# A nanobody against the sulfur carrier protein ThiS

Our target was the sulfur carrier protein ThiS, from Bacillota: MCMKVNGKERAVPAEGTVLALLKELGHDPQRVAVEKNGTIIPRAQFAEEKLTDADHLEVVCFVGGG

Our starting binder was this nanobody: EVQLLESGGGEVQPGGSLRLSCAASGFTLSKYWTSWYRQAPGKQREWVSTITPRGGTAYAESVKGRFTISRDNAKNTLYLQMSSLRAEDTAVYYCAKHGGGYYDGDGGDGGAYWGQGTLVTVKP

Co-folded model of the target and the binder:
Amino acid sequence: MCMKVNGKERAVPAEGTVLALLKELGHDPQRVAVEKNGTIIPRAQFAEEKLTDADHLEVVCFVGGG
Amino acid sequence: EVQLLESGGGEVQPGGSLRLSCAASGFTLSKYWTSWYRQAPGKQREWVSTITPRGGTAYAESVKGRFTISRDNAKNTLYLQMSSLRAEDTAVYYCAKHGGGYYDGDGGDGGAYWGQGTLVTVKP
Repeated sequence: MCMKVNGKERAVPAEGTVLALLKELGHDPQRVAVEKNGTIIPRAQFAEEKLTDADHLEVVCFVGGG
Repeated sequence: EVQLLESGGGEVQPGGSLRLSCAASGFTLSKYWTSWYRQAPGKQREWVSTITPRGGTAYAESVKGRFTISRDNAKNTLYLQMSSLRAEDTAVYYCAKHGGGYYDGDGGDGGAYWGQGTLVTVKP
């Protein structure tokens, strides 16, 4: 059983965090935004926000501004 | 073709209210992350607020409690309700469609699409 990222199945990273997932996907954490299960995850929490096989994530390009 | 057209800007007294609109075409607004940004003269564009397809919202600290992002899916239109306006809110306001996400997949590299902006002036 796998979590879903942008509607596609993906294994939870070994480190089990949103930041680890972004690194595996090749995303720059400063250029994306993440919603987990309907909740926007602040960038400051990426390194500590845990993932499970039941999670549904949406990752979007989020550039411009500060 | 994606298009975003902002309107509703104008001059307002301190403490006043305005509602900005962003008419979207070429995509279904409710399927994508959409945001408001603003750019004051001589400053960098800054993020103001975001709404997600699932209805999640987020706000810059400087506007929390004063601004509300919303959308009307039948009209394919994004809104920003602004109240308790201050001189520092003076800026050109832009709406944006973010790339990526469910309908663009995790491999998409689309940047944000921007409107041309609408000017909000809060008199000193």

Residues are numbered sequentially along each chain, without an antibody numbering scheme. Every structure and outcome here was computed rather than measured, so real binding could differ.

Let me begin with the site. In the starting model, the nanobody's CDR3 lay along a target strand, with binder G99 and G101 hydrogen bonding to the backbone of target C61 and V59. Binder W33, in CDR1, covered a patch that included target E35, I40 and V60, and hydrogen bonded to target E58. CDR2 sat by target E35 and I40, while the framework met the target's tail, from F62 to G65.

Each mutant was made from the best design up to that point, which I'll call the current lead.

## CDR3 and the target strand

The first mutation, D109->Y in CDR3, was predicted to boost binding. The aspartate had made no lasting contact. The tyrosine lay against target H27, V59, V60 and C61, and hydrogen bonded to target N6 and the backbone of V59, although binder W33 lost touch with target F62. An aromatic ring probably suited this largely nonpolar stretch better than a small, charged group. This mutant became the current lead.

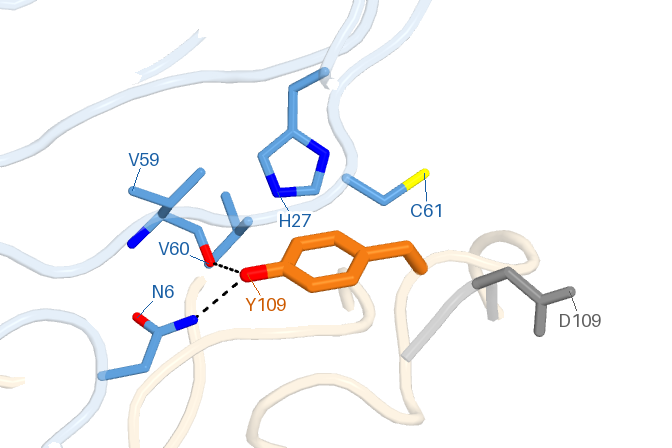
D109->Y beside target N6, H27, V59, V60 and C61, with the old side chain in gray, the new one in orange and target residues in blue. Throughout, dashed lines are the polar contacts of just the one model drawn; a bond that most other predictions lack is treated as absent in the text.

## CDR2 and the surface around target E35 and I40

Next came P53->R + A58->D, both in CDR2, and the result was a poorer predicted binder. Binder P53 and A58 had only grazed the target. Now binder R53 formed a salt bridge with target E58, and binder D58 formed one with target R43 while resting against I40. But the nanobody shifted: its T50 and H98 came away from target F62, and H98 lost its hydrogen bond to the target C61 backbone. The new charge pairs apparently did not make up for that, and the current lead stayed.

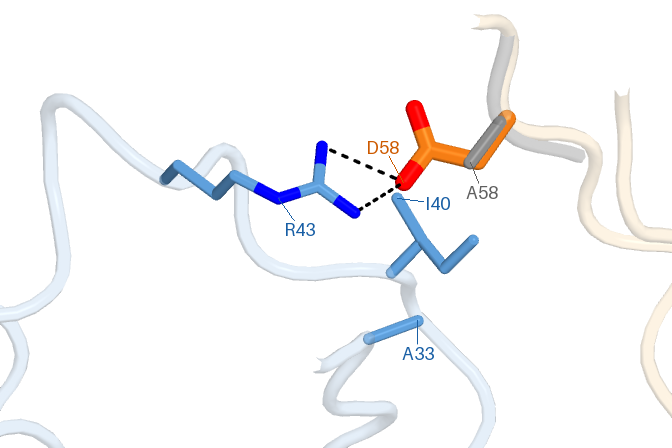
A58->D near target A33, I40 and R43, with the old binder laid onto the new pose.

T52->S + G105->D + G111->P gave a better predicted binder. In CDR2, serine kept the threonine's hydrogen bond to target E35 but gave up its packing against E35 and I40. In CDR3, position 105 went from brushing target N6 to having no stable contact, while position 111 traded a faint touch on target C61 for a seat against V63. The pose moved, and the backbone of binder D106 gained a hydrogen bond to target H27, though binder H98 lost its bond to target C61. Proline may have helped by stiffening the loop, but I can't separate the three mutations. All were carried forward.

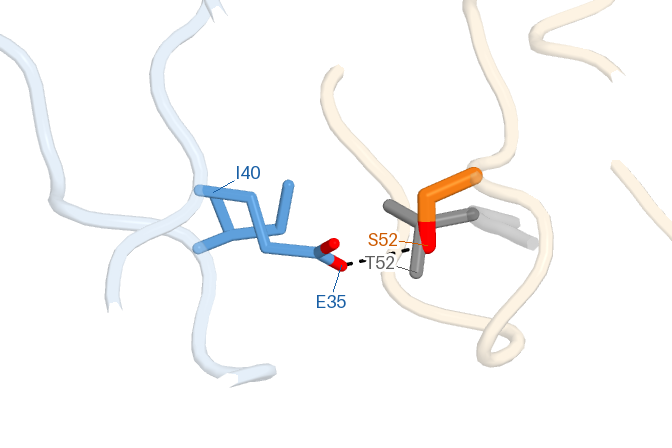
T52->S beside target E35 and I40.

The CDR2 combination T50->I + S52->V + R54->P was predicted to diminish binding sharply. In the current lead, binder T50 had rested on target F62, S52 had hydrogen bonded to target E35, and R54 had leaned on target G38. The mutant could not be placed reliably, so we have only chemistry to go on. Valine lacks the hydroxyl for that hydrogen bond, and proline may have distorted the loop.

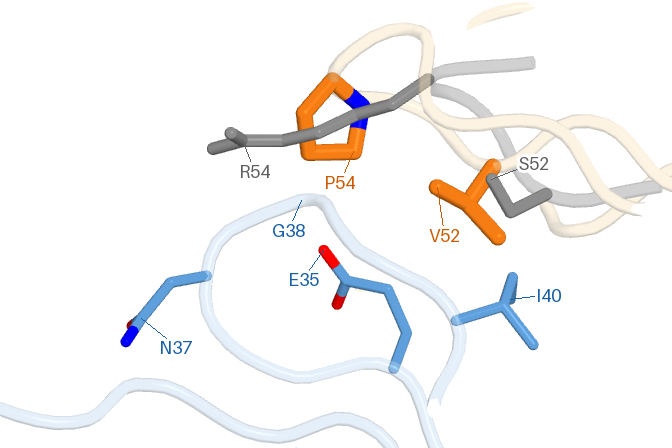
R54->P and S52->V with target E35, N37, G38 and I40.

T57->L, also in CDR2, left predicted binding about the same. Threonine and leucine both just skimmed target I40, so the more hydrophobic side chain presumably found little to bury itself against. The current lead kept its threonine.

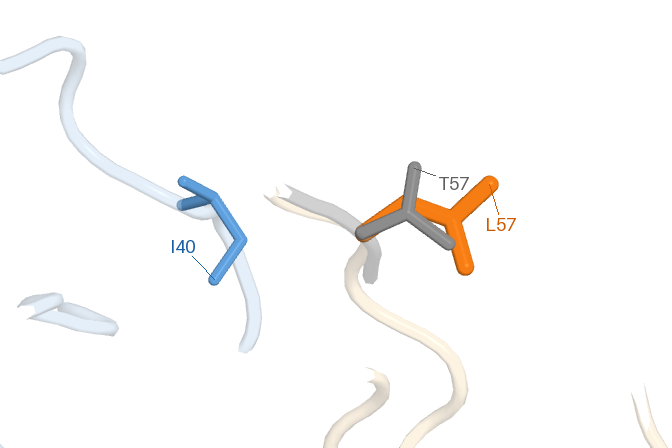
T57->L next to target I40.

## The loops facing target N6 and E58

What about P53->D + Y102->K, in CDR2 and CDR3? This was a far poorer predicted binder. Binder P53 had been in light contact with target E58, and binder Y102 with target N6 and K8. No trustworthy pose emerged for the mutant, and such faint contacts hardly explain so large a drop. One possibility is repulsion, since the mutations would put an acid near target E58 and a lysine near target K8.

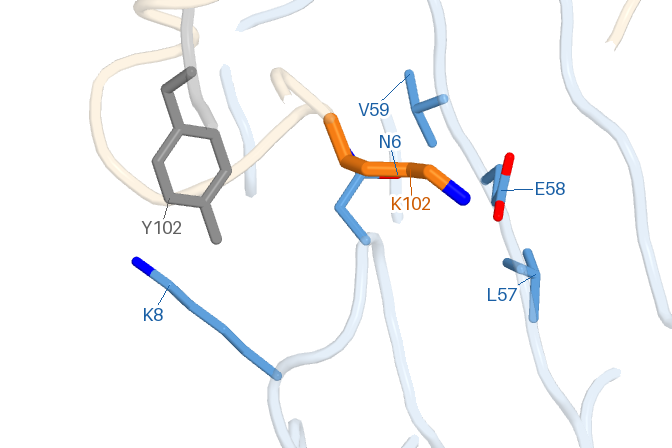
Y102->K near target N6, K8 and E58, with the mutant laid onto the earlier design's pose.

With T34->M + D106->Y + Y109->D, predicted binding fell steeply. Binder T34, in CDR1, had made no persistent contact, and binder D106 had held target H27 through its backbone. Binder Y109 had been nestled against target N6, E58 and V60, pairing its backbone with those of target V59 and C61. The mutant's placement was uncertain. Losing that tyrosine was a plausible cause, though the other mutations could have contributed, and none was kept.

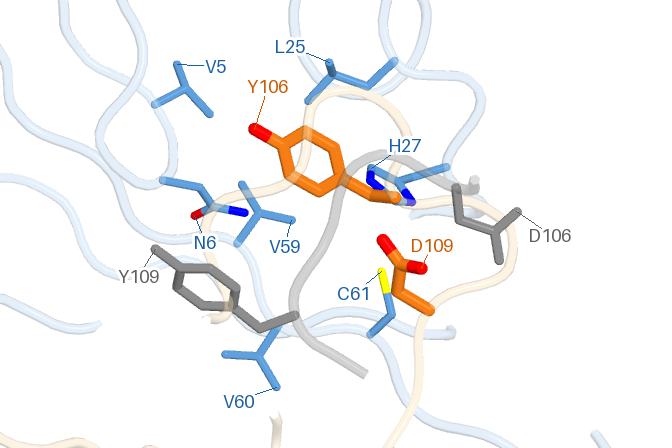
Y109->D and D106->Y near target N6, H27, V59, V60 and C61, with the mutant laid onto the earlier design's pose.

## Target R43 and the strand, from CDR2 and CDR3

A58->D, this time alone, was predicted to boost binding. The alanine had by now no regular partner, whereas the aspartate made a salt bridge with target R43. Framework residue W47 also settled against that arginine, although binder D106 lost its hydrogen bond to target H27. Pairing opposite charges was the likely benefit. It suggests that the earlier setback with this mutation came from P53->R, or from the different design it was made in. Binder D58 joined the current lead.

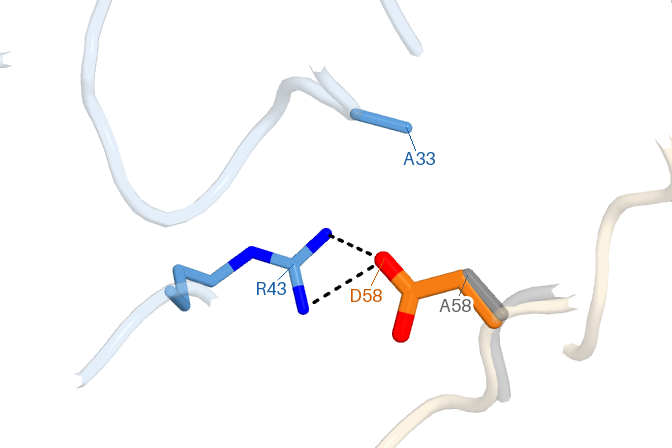
A58->D with target A33 and R43.

The CDR3 pair D106->Y + Y109->D made a poorer predicted binder. Position 106, formerly just within reach of target R10 and L25, now set a tyrosine against target V60. Position 109, however, lost both its packing and its backbone pairing with the strand, and was left brushing target V63. A tyrosine elsewhere in the loop seemed at best a partial substitute, and the current lead stood.

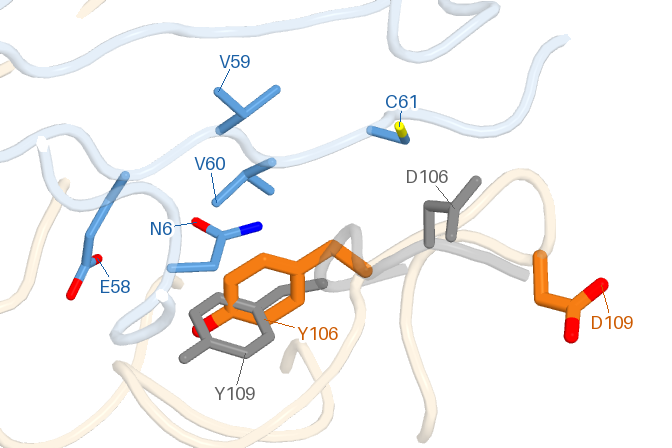
Y109->D and D106->Y with target N6 and E58 through C61, with the old binder laid onto the new pose.

D58->F + G108->R was expected to diminish binding greatly. Binder D58 had supplied the salt bridge to target R43, and binder G108, in CDR3, had lain loosely among target N6, H27, V59 and C61. There was no dependable model of the new complex. Phenylalanine cannot make a salt bridge, and arginine may have been too bulky for the glycine's place, so either could have been responsible.

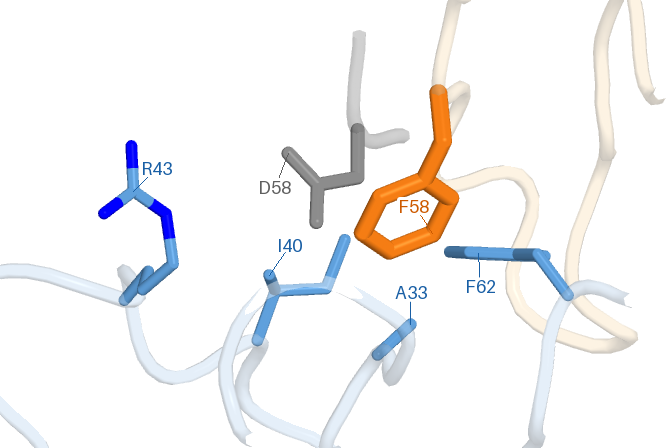
D58->F among target A33, I40, R43 and F62.

## CDR3 and the patch from target V5 to H27

G99->E + G107->W, both in CDR3, produced a better predicted binder. Position 99 had no consistent contact before or after. At 107, the glycine had offered a backbone hydrogen bond to target N6. The tryptophan spread across target V5, K8, R10 and L25, and its backbone bonded to target H27. Meanwhile, binder H98 engaged target F62 and the C61 backbone, and binder Y103 reached target C61.

A broad indole ring can cover valine, leucine and the nonpolar stems of lysine and arginine together. That makes the tryptophan the likelier contributor, although it was not tested alone. Both mutations entered the current lead.

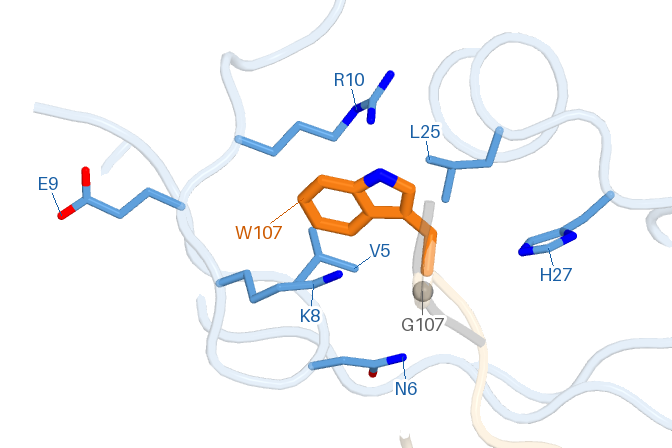
G107->W with target V5, K8, R10, L25 and H27.

For Y102->T + W107->G + Y109->D, the prediction was much weaker binding. Binder position 102 went from resting on target V63 to grazing N6. Glycine at 107 left the tryptophan's patch, only skimming target H27 and C61, and aspartate at 109 held no lasting contact. The nanobody shifted, and its Y37 and T50 lost target V63 and F62, respectively. Removing three aromatic rings probably took away much of the loop's grip.

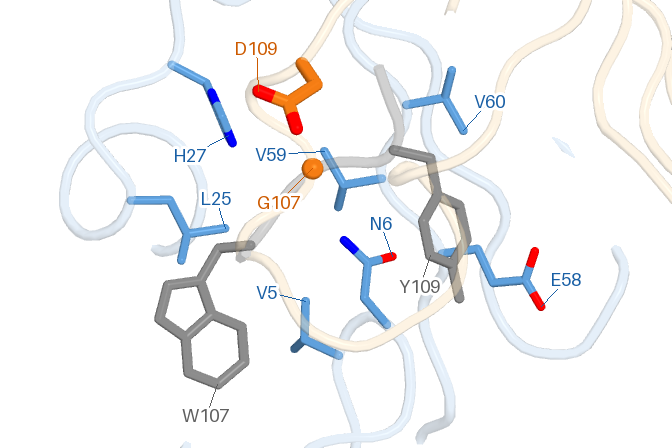
W107->G and Y109->D with target V5, N6, L25, H27 and E58 through V60.

Y103->A + W107->N + Y109->H was also a far poorer predicted binder. Binder position 103 left target C61 for a light touch on N6 and G7, and the asparagine at 107 found no stable partner. The histidine at 109 merely brushed target C61, without the backbone pairing. Smaller side chains apparently could not fill the same space, though I can't divide the loss among them. The current lead was unchanged.

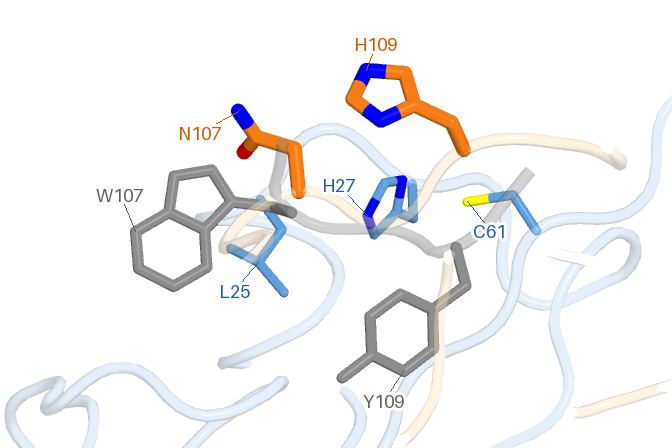
Y109->H and W107->N near target L25, H27 and C61, with the old binder laid onto the new pose.

## The target's sheet and tail

In CDR1, W33->N was predicted to diminish binding severely. The tryptophan had covered target E35, I40, E58 and V60 while hydrogen bonding to E58. With asparagine, no convincing arrangement of the complex appeared. Asparagine can also donate a hydrogen bond, but it presumably lacked the reach and the flat surface to span this part of the sheet.

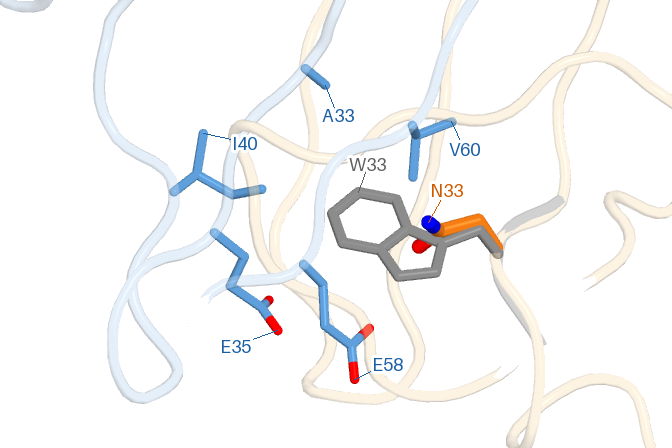
W33->N near target A33, E35, I40, E58 and V60, with the mutant laid onto the earlier design's pose.

Back in CDR3, P111->F yielded a much poorer predicted binder. Proline had sat against target V63, which the larger phenylalanine scarcely reached. Binder T50 and H98 lost target F62, and H98 lost its bond to the target C61 backbone, though binder W107 gained a backbone hydrogen bond to target N6. My inference is that compactness and loop shape mattered more here than extra hydrophobic surface.

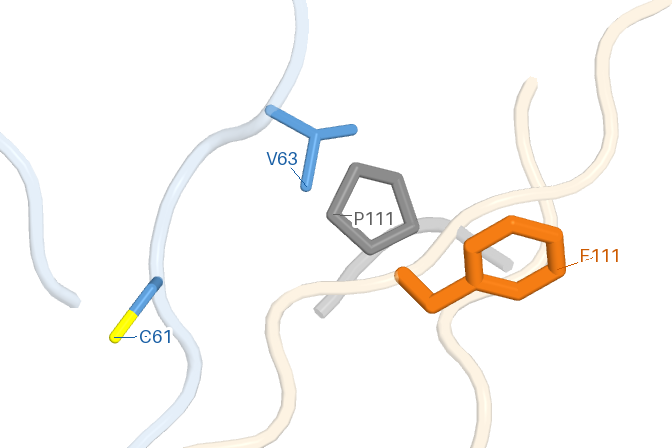
P111->F beside target C61 and V63.

Taken on its own, Y109->D was predicted to diminish binding by a wide margin. The tyrosine's packing against target N6, E58 and V60 vanished, along with its backbone pairing, leaving the aspartate faintly touching target G64. The pose moved, and new contacts, including binder W107 against target N6 and H27, did not compensate. Notice that changing a side chain cost backbone hydrogen bonds: the ring probably held the loop where they could form. The tyrosine stayed.

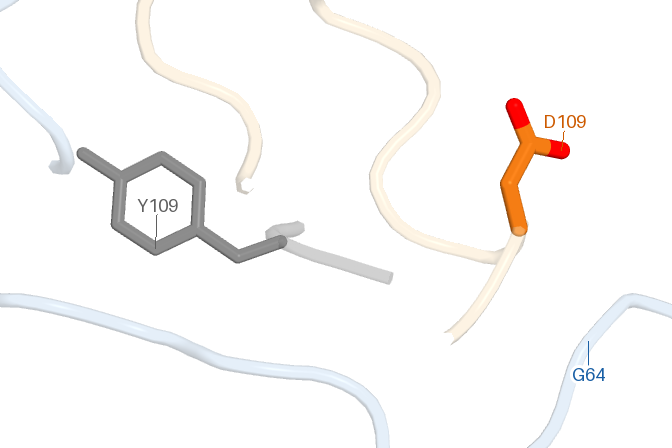
Y109->D near target G64, with the old binder laid onto the new pose.

## The whole interface

The best design overall carried T52->S + A58->D + G99->E + G105->D + G107->W + D109->Y + G111->P. It was a far better predicted binder than the starting nanobody, and its interface was modelled with confidence.

Its sequence was: EVQLLESGGGEVQPGGSLRLSCAASGFTLSKYWTSWYRQAPGKQREWVSTISPRGGTDYAESVKGRFTISRDNAKNTLYLQMSSLRAEDTAVYYCAKHEGGYYDDDWGYGPAYWGQGTLVTVKP

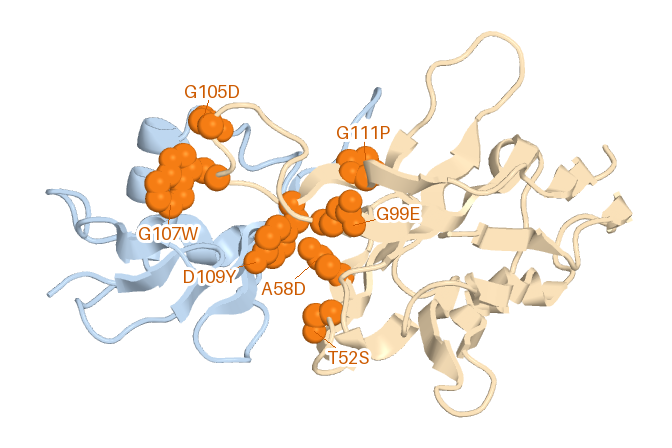
The final complex, with the target in pale blue, the binder in pale orange and the side chains that differ from the start as orange spheres.

So what did ThiS want from a binder? The predictions favored large aromatic side chains at three places: binder W33 over the sheet around target I40 and V60, binder Y109 along the strand at target V59 to C61, and binder W107 on the patch around target V5 and L25. Single mutations supported the first two, while the case for W107 rested on combinations.

Around those anchors, they favored an acid at binder position 58 facing target R43, and a compact proline at 111 against target V63. Every lead also kept a small hydroxyl side chain at binder position 52 for target E35, and the best design held target F62 among binder Y37, W47, T50 and H98.

The predictions argued against small polar or charged replacements for the aromatic anchors, and against a bulky ring at binder position 111. More tentatively, they discouraged placing like charges near target E58 and K8, or gaining a salt bridge at the cost of the contacts around target C61 and F62.